The target is the plasmid pRiA4b Orf3-like domain-containing protein from Euryarchaeota.

Target sequence: MTTYRFRIKYEHDPTSLWGDILVGADRTLNELQSVLNSAVGLNQDHLWFFGTDQDYWDSEVQYKRPGEIEQSPSGMLRGGEEYDAGETTVGQMAHQLDLDERDRICYLFDYGDEWRFYAILKEIDEAGPSDKEPEVVKEKGEPVEQYPPPDEGW

Starting minibinder sequence: MLRLEDFSPEEQAVIRAHYRRFKKRGVVGDMTLEEYINSKGFLIRLATGSLVYAYYRARAAAQ

The two are predicted to dock like this:
């Protein structure tokens, strides 16, 4: 039985926009992404991945949106390992990466606009339910504005 | 190795606008425009069509 608590921070304003998500080890990374995306104000309309490096594209391991790997394997462009986030559980990721408390996993949403977040593993509760649905248990700040008015020819 | 002149004038304008937007947000740090168009992120955007999509999405939002 294992439940994880991640603190999600917006990379470009991490003290003003953040939140905690509680999730069971048996939940998929795709299920975690759905709650994370909603919590930070992003629509489910782009490609994304969880990755191991703070310069996101340099991640040696990526957990990608379901179906993306089969349609467009990008490993040839950057190298590294790719896993399907719909077939990988939070517990499997934590084991594969040997995650411990205070370790980070990065999240990149929208390859065009690159909305960047990082998740700090704050707590591993080995007595918590492994089937705990992802739940925002703390949040602060305003969500991002995904589609702001155009600026300077954009 | 890509060069900006490998793109059409319209594409060059989109690339420059995207670079300025990313620089303002801090996404590209100290990366030069030439380094940006040869970055892993840019090459992925080309391969997936994500740069073109982001451009037209932003234009649609303006209307």
């Amino acid at each position: 039985m294992t439940t994880y608590r991640f603190r999600i921070k917006y990379e470009h304003d991490p003290t003003s926009l953040w939140g905690d998500i509680l999730v069971g080890a048996d939940r998929t990374l795709n299920e975690l992404q759905s709650v994370l995306n909603s919590a930070v104000g992003l629509n489910q309309d782009h490609l994304w991945f969880f990755g191991t490096d703070q310069d996101y594209w340099d991640s040696e391991v990526q957990y990608k949106r379901p179906g993306e790997i089969e349609q467009s394997p990008s490993g040839m462009l950057r190298g590294g390992e790719e896993y399907d986030a719909g077939e990988t559980t939070v517990g499997q990721m934590a084991h594969q990466l040997d995650l411990d408390e205070r370790d980070r996993i990065c999240y990149l949403f929208d390859y065009g606009d690159e909305w960047r977040f990082y998740a700090i593993l704050k707590e591993i509760d080995e007595a918590g339910p492994s089937d705990k649905e992802p739940e925002v248990v703390k949040e602060k700040g305003e969500p991002v504005e995904q589609y702001p008015p155009p600026d300077e020819g954009w | 190795m890509l060069r900006l002149e490998d793109f059409s004038p319209e594409e060059q304008a989109v690339i420059r606008a995207h670079y300025r937007r990313f620089k303002k947000r801090g996404v590209v740090g100290d990366m030069t425009l030439e380094e940006y168009i040869n970055s892993k992120g840019f090459l992925i955007r080309l391969a997936t069509g994500s740069l073109v999509y982001a451009y037209y999405r932003a234009r649609a939002a303006a209307q």

All structures and binding effects here come from computation, not measurement.

The first variant makes Y55R in helix 4 of the binder, where the tyrosine rests against target W154. At a first look, Y55R is predicted to hurt binding badly compared with the starting design, which serves as the reference until a variant improves on it. The variant cannot be placed reliably on the target, so its contacts are unknown. A flexible, charged arginine may be a poor substitute for an aromatic ring beside this tryptophan.

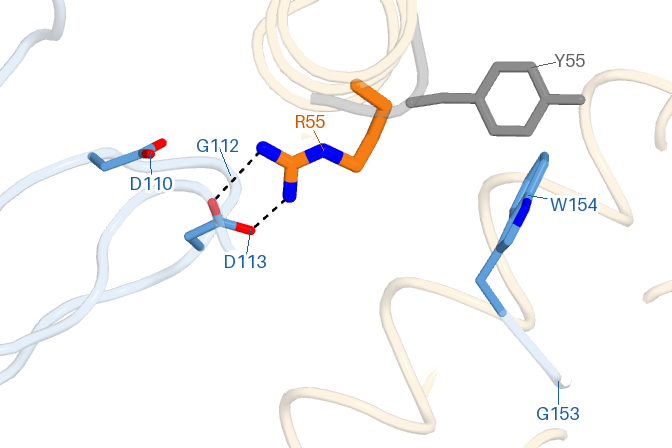
Binder mutation Y55R, with the old side chain in gray, the new one in orange, and target residues including D113 and W154 in blue. Throughout, dashed lines are the polar contacts of just the one model drawn; a bond that most other predictions lack is treated as absent in the text.

T48H+G49Y changes the end of binder helix 3 and the following loop. T48 grazes target L47, S72 and Y111, while G49 has no lasting contact. With the binder modified in this way, its predicted affinity falls steeply. No dependable complex emerges. Two bulky rings may crowd the turn, which also loses the flexibility of glycine, but the pair does not show which mutation is responsible.

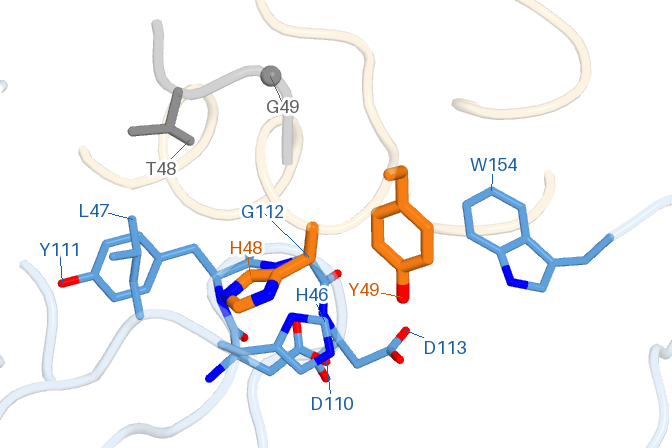
T48H+G49Y laid onto the reference pose, with target residues including L47, Y111 and W154.

G41E+T48H alters two positions in binder helix 3. G41 lies at the edge of contact with target W57 and E114, as T48 does with target L47, S72 and Y111. Carrying both mutations, the binder is expected to be far weaker than the reference. Its position on the target is uncertain. One possible cause is that the new glutamate brings bulk and negative charge close to the target's acidic E114.

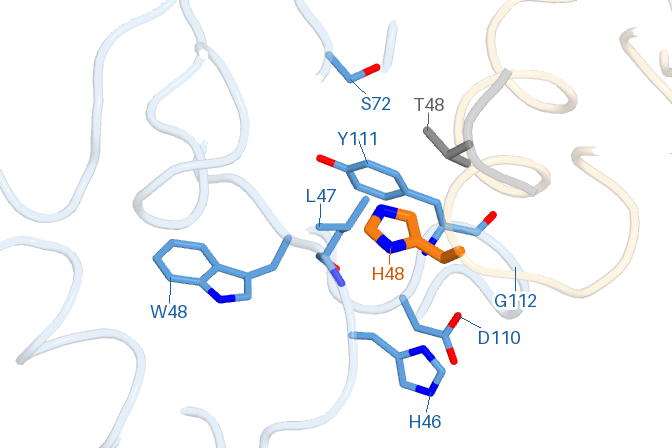
T48H from the G41E+T48H variant, laid onto the reference pose near target L47, S72 and Y111.

T48H alone replaces the small threonine that brushes target L47, S72 and Y111. The predicted call is reduced binding, though the loss is smaller than with either pair. The model gives no trustworthy bound structure. Histidine's ring may be too large for this spot, and the comparison suggests that G49Y and G41E each add a penalty on top of it.

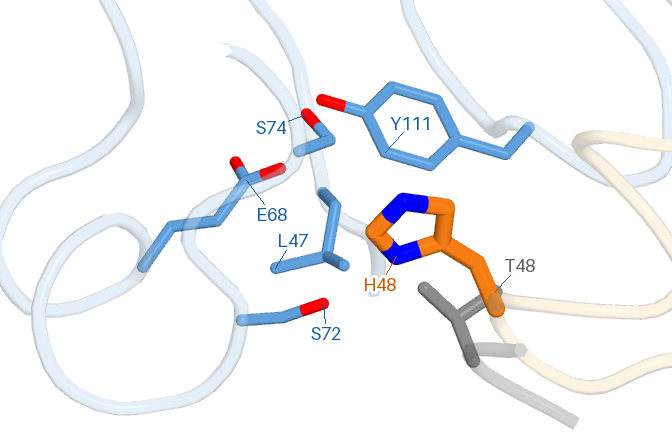
T48H with target residues including L47, S72 and Y111.

A47I enlarges the neighboring helix 3 alanine, which only just reaches target L77. Relative to the reference, A47I makes the modelled interaction weaker. The isoleucine's contacts cannot be assigned with confidence. Although leucine is a natural hydrophobic partner, there may be too little room for a branched side chain, and isoleucine also favors a helix less than alanine does.

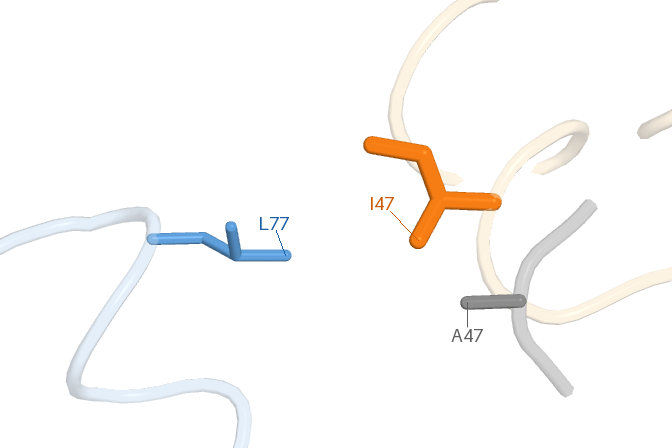
A47I beside target L77.

K40P+T48H again changes binder helix 3. K40 lies against target W57 and forms a salt bridge with target D58, while T48 lightly meets target L47, S72 and Y111. In this variant, predicted recognition of the target is far poorer than in the reference. No clear binding mode is found. The loss exceeds that of T48H alone, plausibly because proline removes the positive charge and can distort a helix.

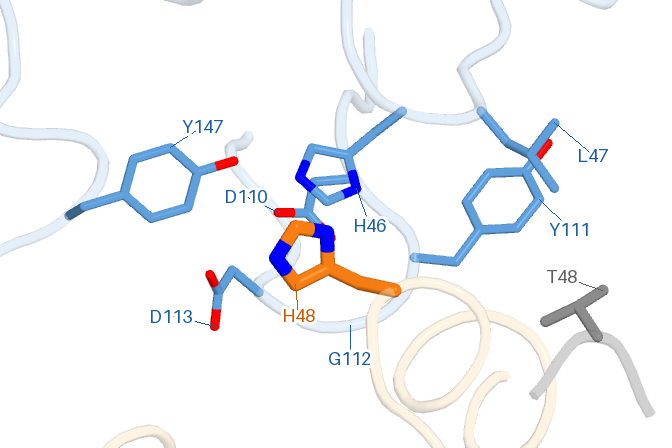
T48H from the K40P+T48H variant, laid onto the reference pose near target H46, L47 and Y111.

V27L lengthens a side chain in the binder loop after helix 1, where valine sits against target E114. A quick assessment predicts that V27L helps binding. The leucine lies against target R116, and binder I44 gains a contact with target S74. A larger nonpolar side chain may better cover the hydrocarbon portions of the target's charged residues here. V27L is carried forward in the new reference.

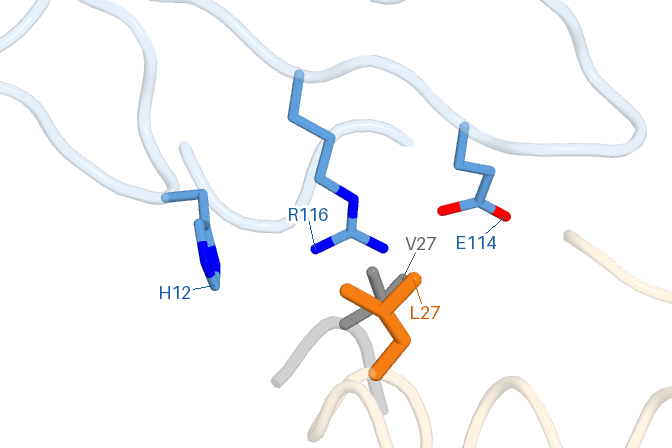
V27L with target H12, E114 and R116.

F22R replaces a helix 1 phenylalanine that covers target G112, D113 and E114. Through this mutation the binder gains a positive charge, and its computed affinity drops sharply. The variant has no reliable placement. Arginine might look well suited to two acidic neighbors, but this part of the target loop probably needs the flat packing surface of the ring more than another charge.

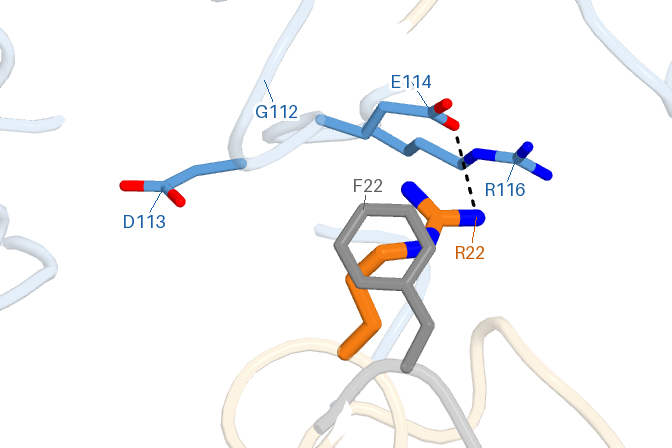
F22R with target G112, D113, E114 and R116.

K40P, now without T48H, removes the helix 3 lysine that leans on target W57 and pairs with target D58. Carrying K40P, the binder is predicted to be much weaker than the reference. No convincing complex is obtained. Lysine can lay its hydrocarbon chain along the tryptophan while its charged tip meets the aspartate. Proline cannot fill that double role and also restricts the backbone, and either could explain the loss.

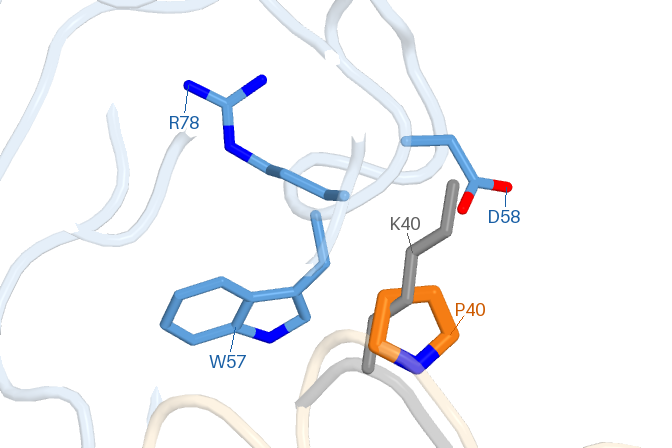
K40P with target W57, D58 and R78.

L27E+A58V changes the loop leucine that meets target R116 and a helix 4 alanine that meets target W154. The prediction for this pair is greatly reduced binding. The bound arrangement is unresolved, so there is no evidence for a salt bridge to R116. The glutamate may be repelled by target E114, or the valine may crowd the tryptophan, and the two effects cannot be separated.

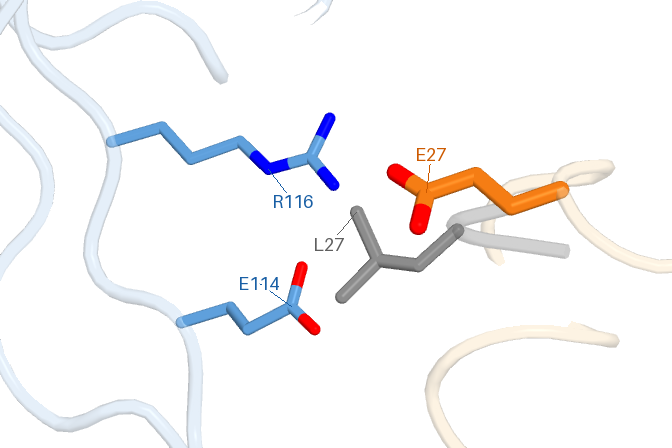
L27E from the L27E+A58V variant, with target E114 and R116.

G41E by itself adds a side chain in helix 3, where the glycine of the current reference skims target W57. Relative to that reference, it makes the computed interaction far weaker. The new contacts cannot be read reliably. Glycine probably lets the helix approach the target closely, whereas glutamate needs room and brings negative charge toward an already acidic surface. This also fits the earlier G41E+T48H result.

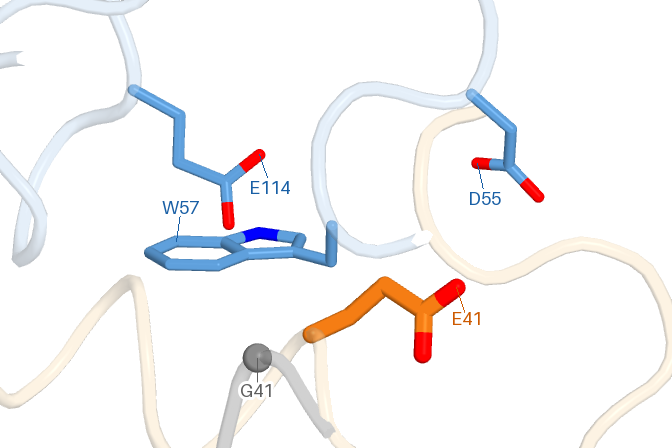
G41E laid onto the reference pose, with target D55, W57 and E114.

S50G removes the side chain of a serine that nestles against target Y111 from the loop between binder helices 3 and 4. In the S50G variant, modelled recognition is much poorer than in the reference. The glycine loses the Y111 contact and only brushes target G112, while binder I44 loses a contact with target L77. Small as it is, the serine seems to help seat this part of the binder.

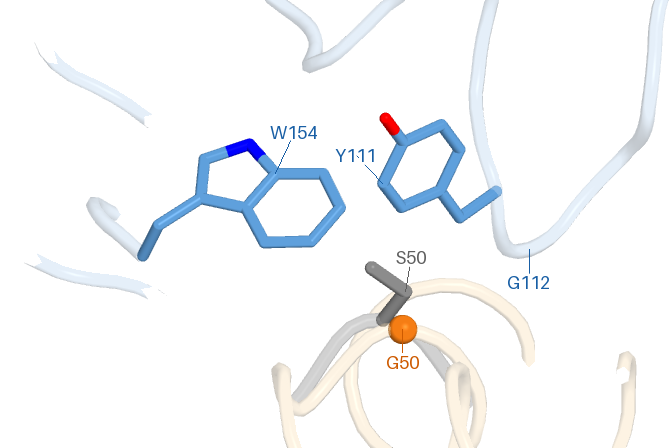
S50G with target Y111, G112 and W154.

R25P+R45F replaces two binder arginines. R25, in helix 1, hydrogen-bonds to the backbone of target D113 and E114. R45, in helix 3, lies against target Y111 and G112, hydrogen-bonds to the Y111 backbone and forms a salt bridge with E114. A brief check predicts that the pair hurts binding severely. No credible complex results. Neither new side chain can donate those hydrogen bonds or supply the charge, which likely explains the loss, though each mutation's share is unknown.

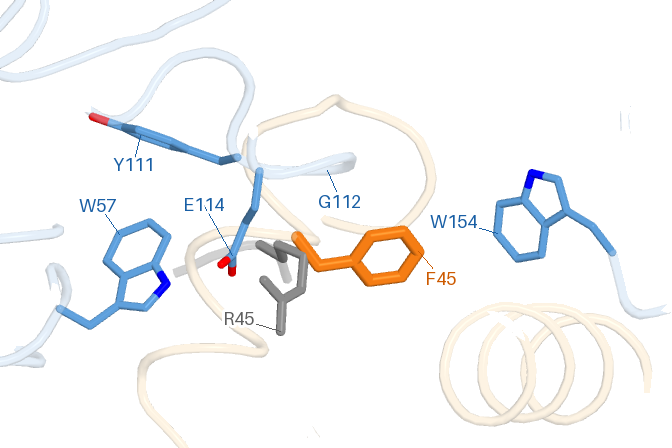
R45F from the R25P+R45F variant, laid onto the reference pose near target Y111, G112 and E114.

S50H puts a ring in place of the loop serine that contacts target Y111. With this modification, the binder's expected affinity falls a long way. The histidine cannot be located confidently against the target. Taken with S50G, the result suggests a snug space that glycine underfills and histidine overfills.

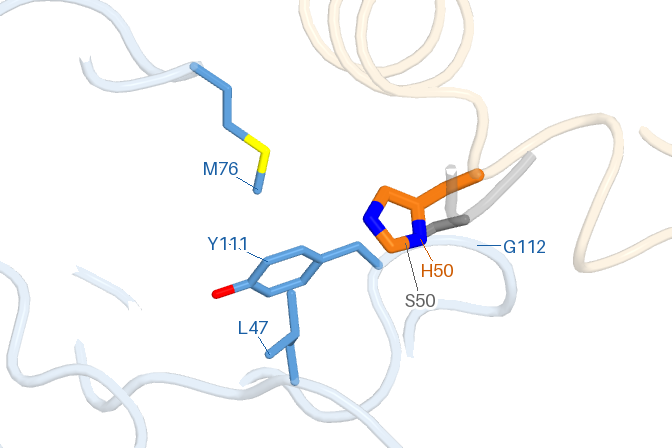
S50H with target L47, M76, Y111 and G112.

L27I moves the branch point of the loop side chain that rests on target R116. Carrying L27I, the binder is predicted to be about as strong as the reference. Isoleucine contacts target E114, as the original valine does, and binder F22 loses its contact with target G112. The advantage over valine may therefore come from the extra nonpolar bulk more than from reaching R116 in particular. The reference keeps L27.

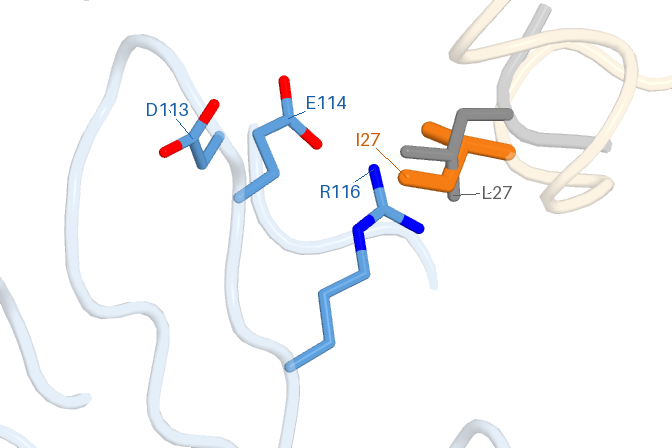
L27I with target D113, E114 and R116.

V52N places a polar amide in the loop before binder helix 4, where valine makes no consistent contact with the target. Here the predicted call is enhanced binding. The asparagine itself only grazes target Y147, but contacts shift elsewhere. Binder K24 now lies against target W154 and hydrogen-bonds to its backbone, and binder T48 settles against target Y111. Meanwhile, binder A17 and H18 let go of W154, and binder F22 loses target G112. The benefit may be indirect, with asparagine favoring a loop shape that seats the binder differently. V52N joins V27L in the reference.

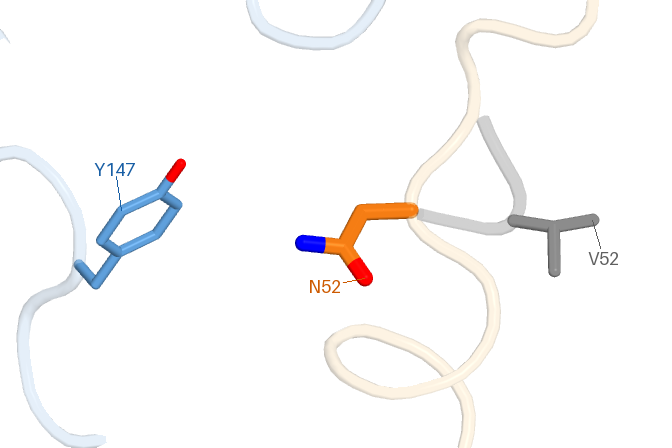
V52N near target Y147, with the previous binder laid onto the new pose.

A13V+Y53H changes binder helices 1 and 4, at positions that hold no steady contact with the target in the current reference. Relative to that reference, the pair makes the predicted interaction stronger. Neither new residue gains a steady contact. Elsewhere, binder R21 gains a hydrogen bond to the backbone of target W154, binder R25 comes to rest against that tryptophan, and binder A58 meets target P150. In exchange, W154 loses its hydrogen bond from binder K24 and its packing with binder Y55 and Y56. Contacts at the mutated positions do not explain the gain, and neither mutation can be credited alone, although a small adjustment of the helices is possible. Both are kept.

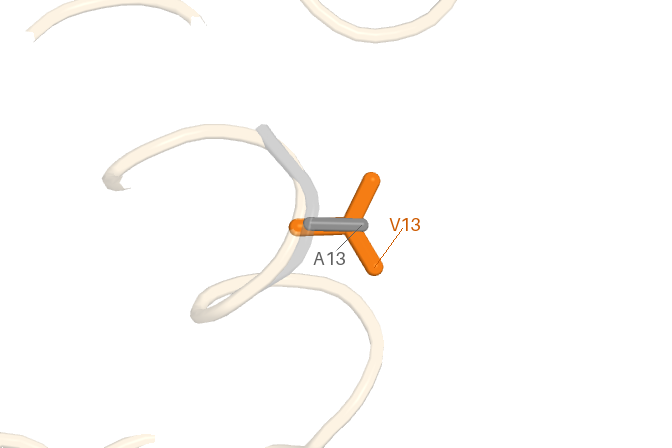
A13V from the A13V+Y53H variant, with no target residue close enough to be drawn.

The best design overall carries A13V+V27L+V52N+Y53H. It is predicted to bind far better than the starting design, and its interface is modelled with confidence.

Final sequence: MLRLEDFSPEEQVVIRAHYRRFKKRGLVGDMTLEEYINSKGFLIRLATGSLNHAYYRARAAAQ

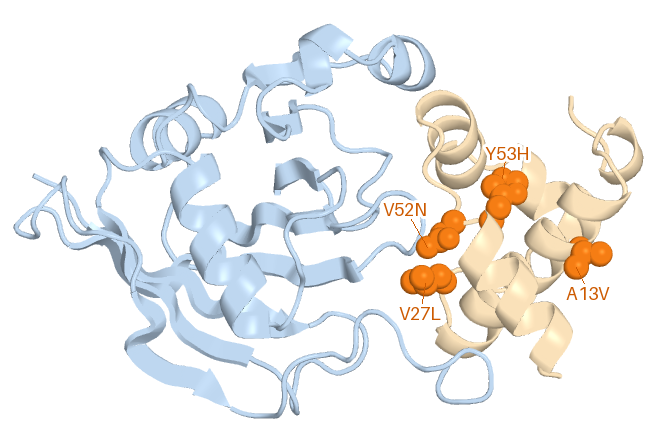
The whole final complex, with the target in pale blue, the binder in pale orange, and the side chains changed by A13V+V27L+V52N+Y53H as orange spheres.

The predictions favor a binder that surrounds the target loop from Y111 to E114 with hydrogen-bond donors, positive charges and an aromatic face. Binder H18, R25 and R45 bond to the loop's backbone, R21 and R45 form salt bridges with target D113 and E114 respectively, and binder F22 lies across both acids. Alongside, binder K40 engages target W57 and D58, while the nonpolar I44 meets target W57, L77 and R78. In the final model, binder Y56 also bonds to target D113, and binder R21, R25, Y55, A58, R59 and A62 hold the target's tail between P148 and W154. Several of these roles rest on the modelled structure alone.

The predictions also favor leucine or isoleucine at binder position 27, asparagine at 52, and V13 together with H53. Where the binder runs close to the target, they favor keeping the small residues G41, A47, T48 and S50. They argue against the larger replacements tried at those sites, against glycine at 50 or proline at 40, against trading the rings at 22 and 55 for arginine, and against the pairs R25P+R45F and L27E+A58V.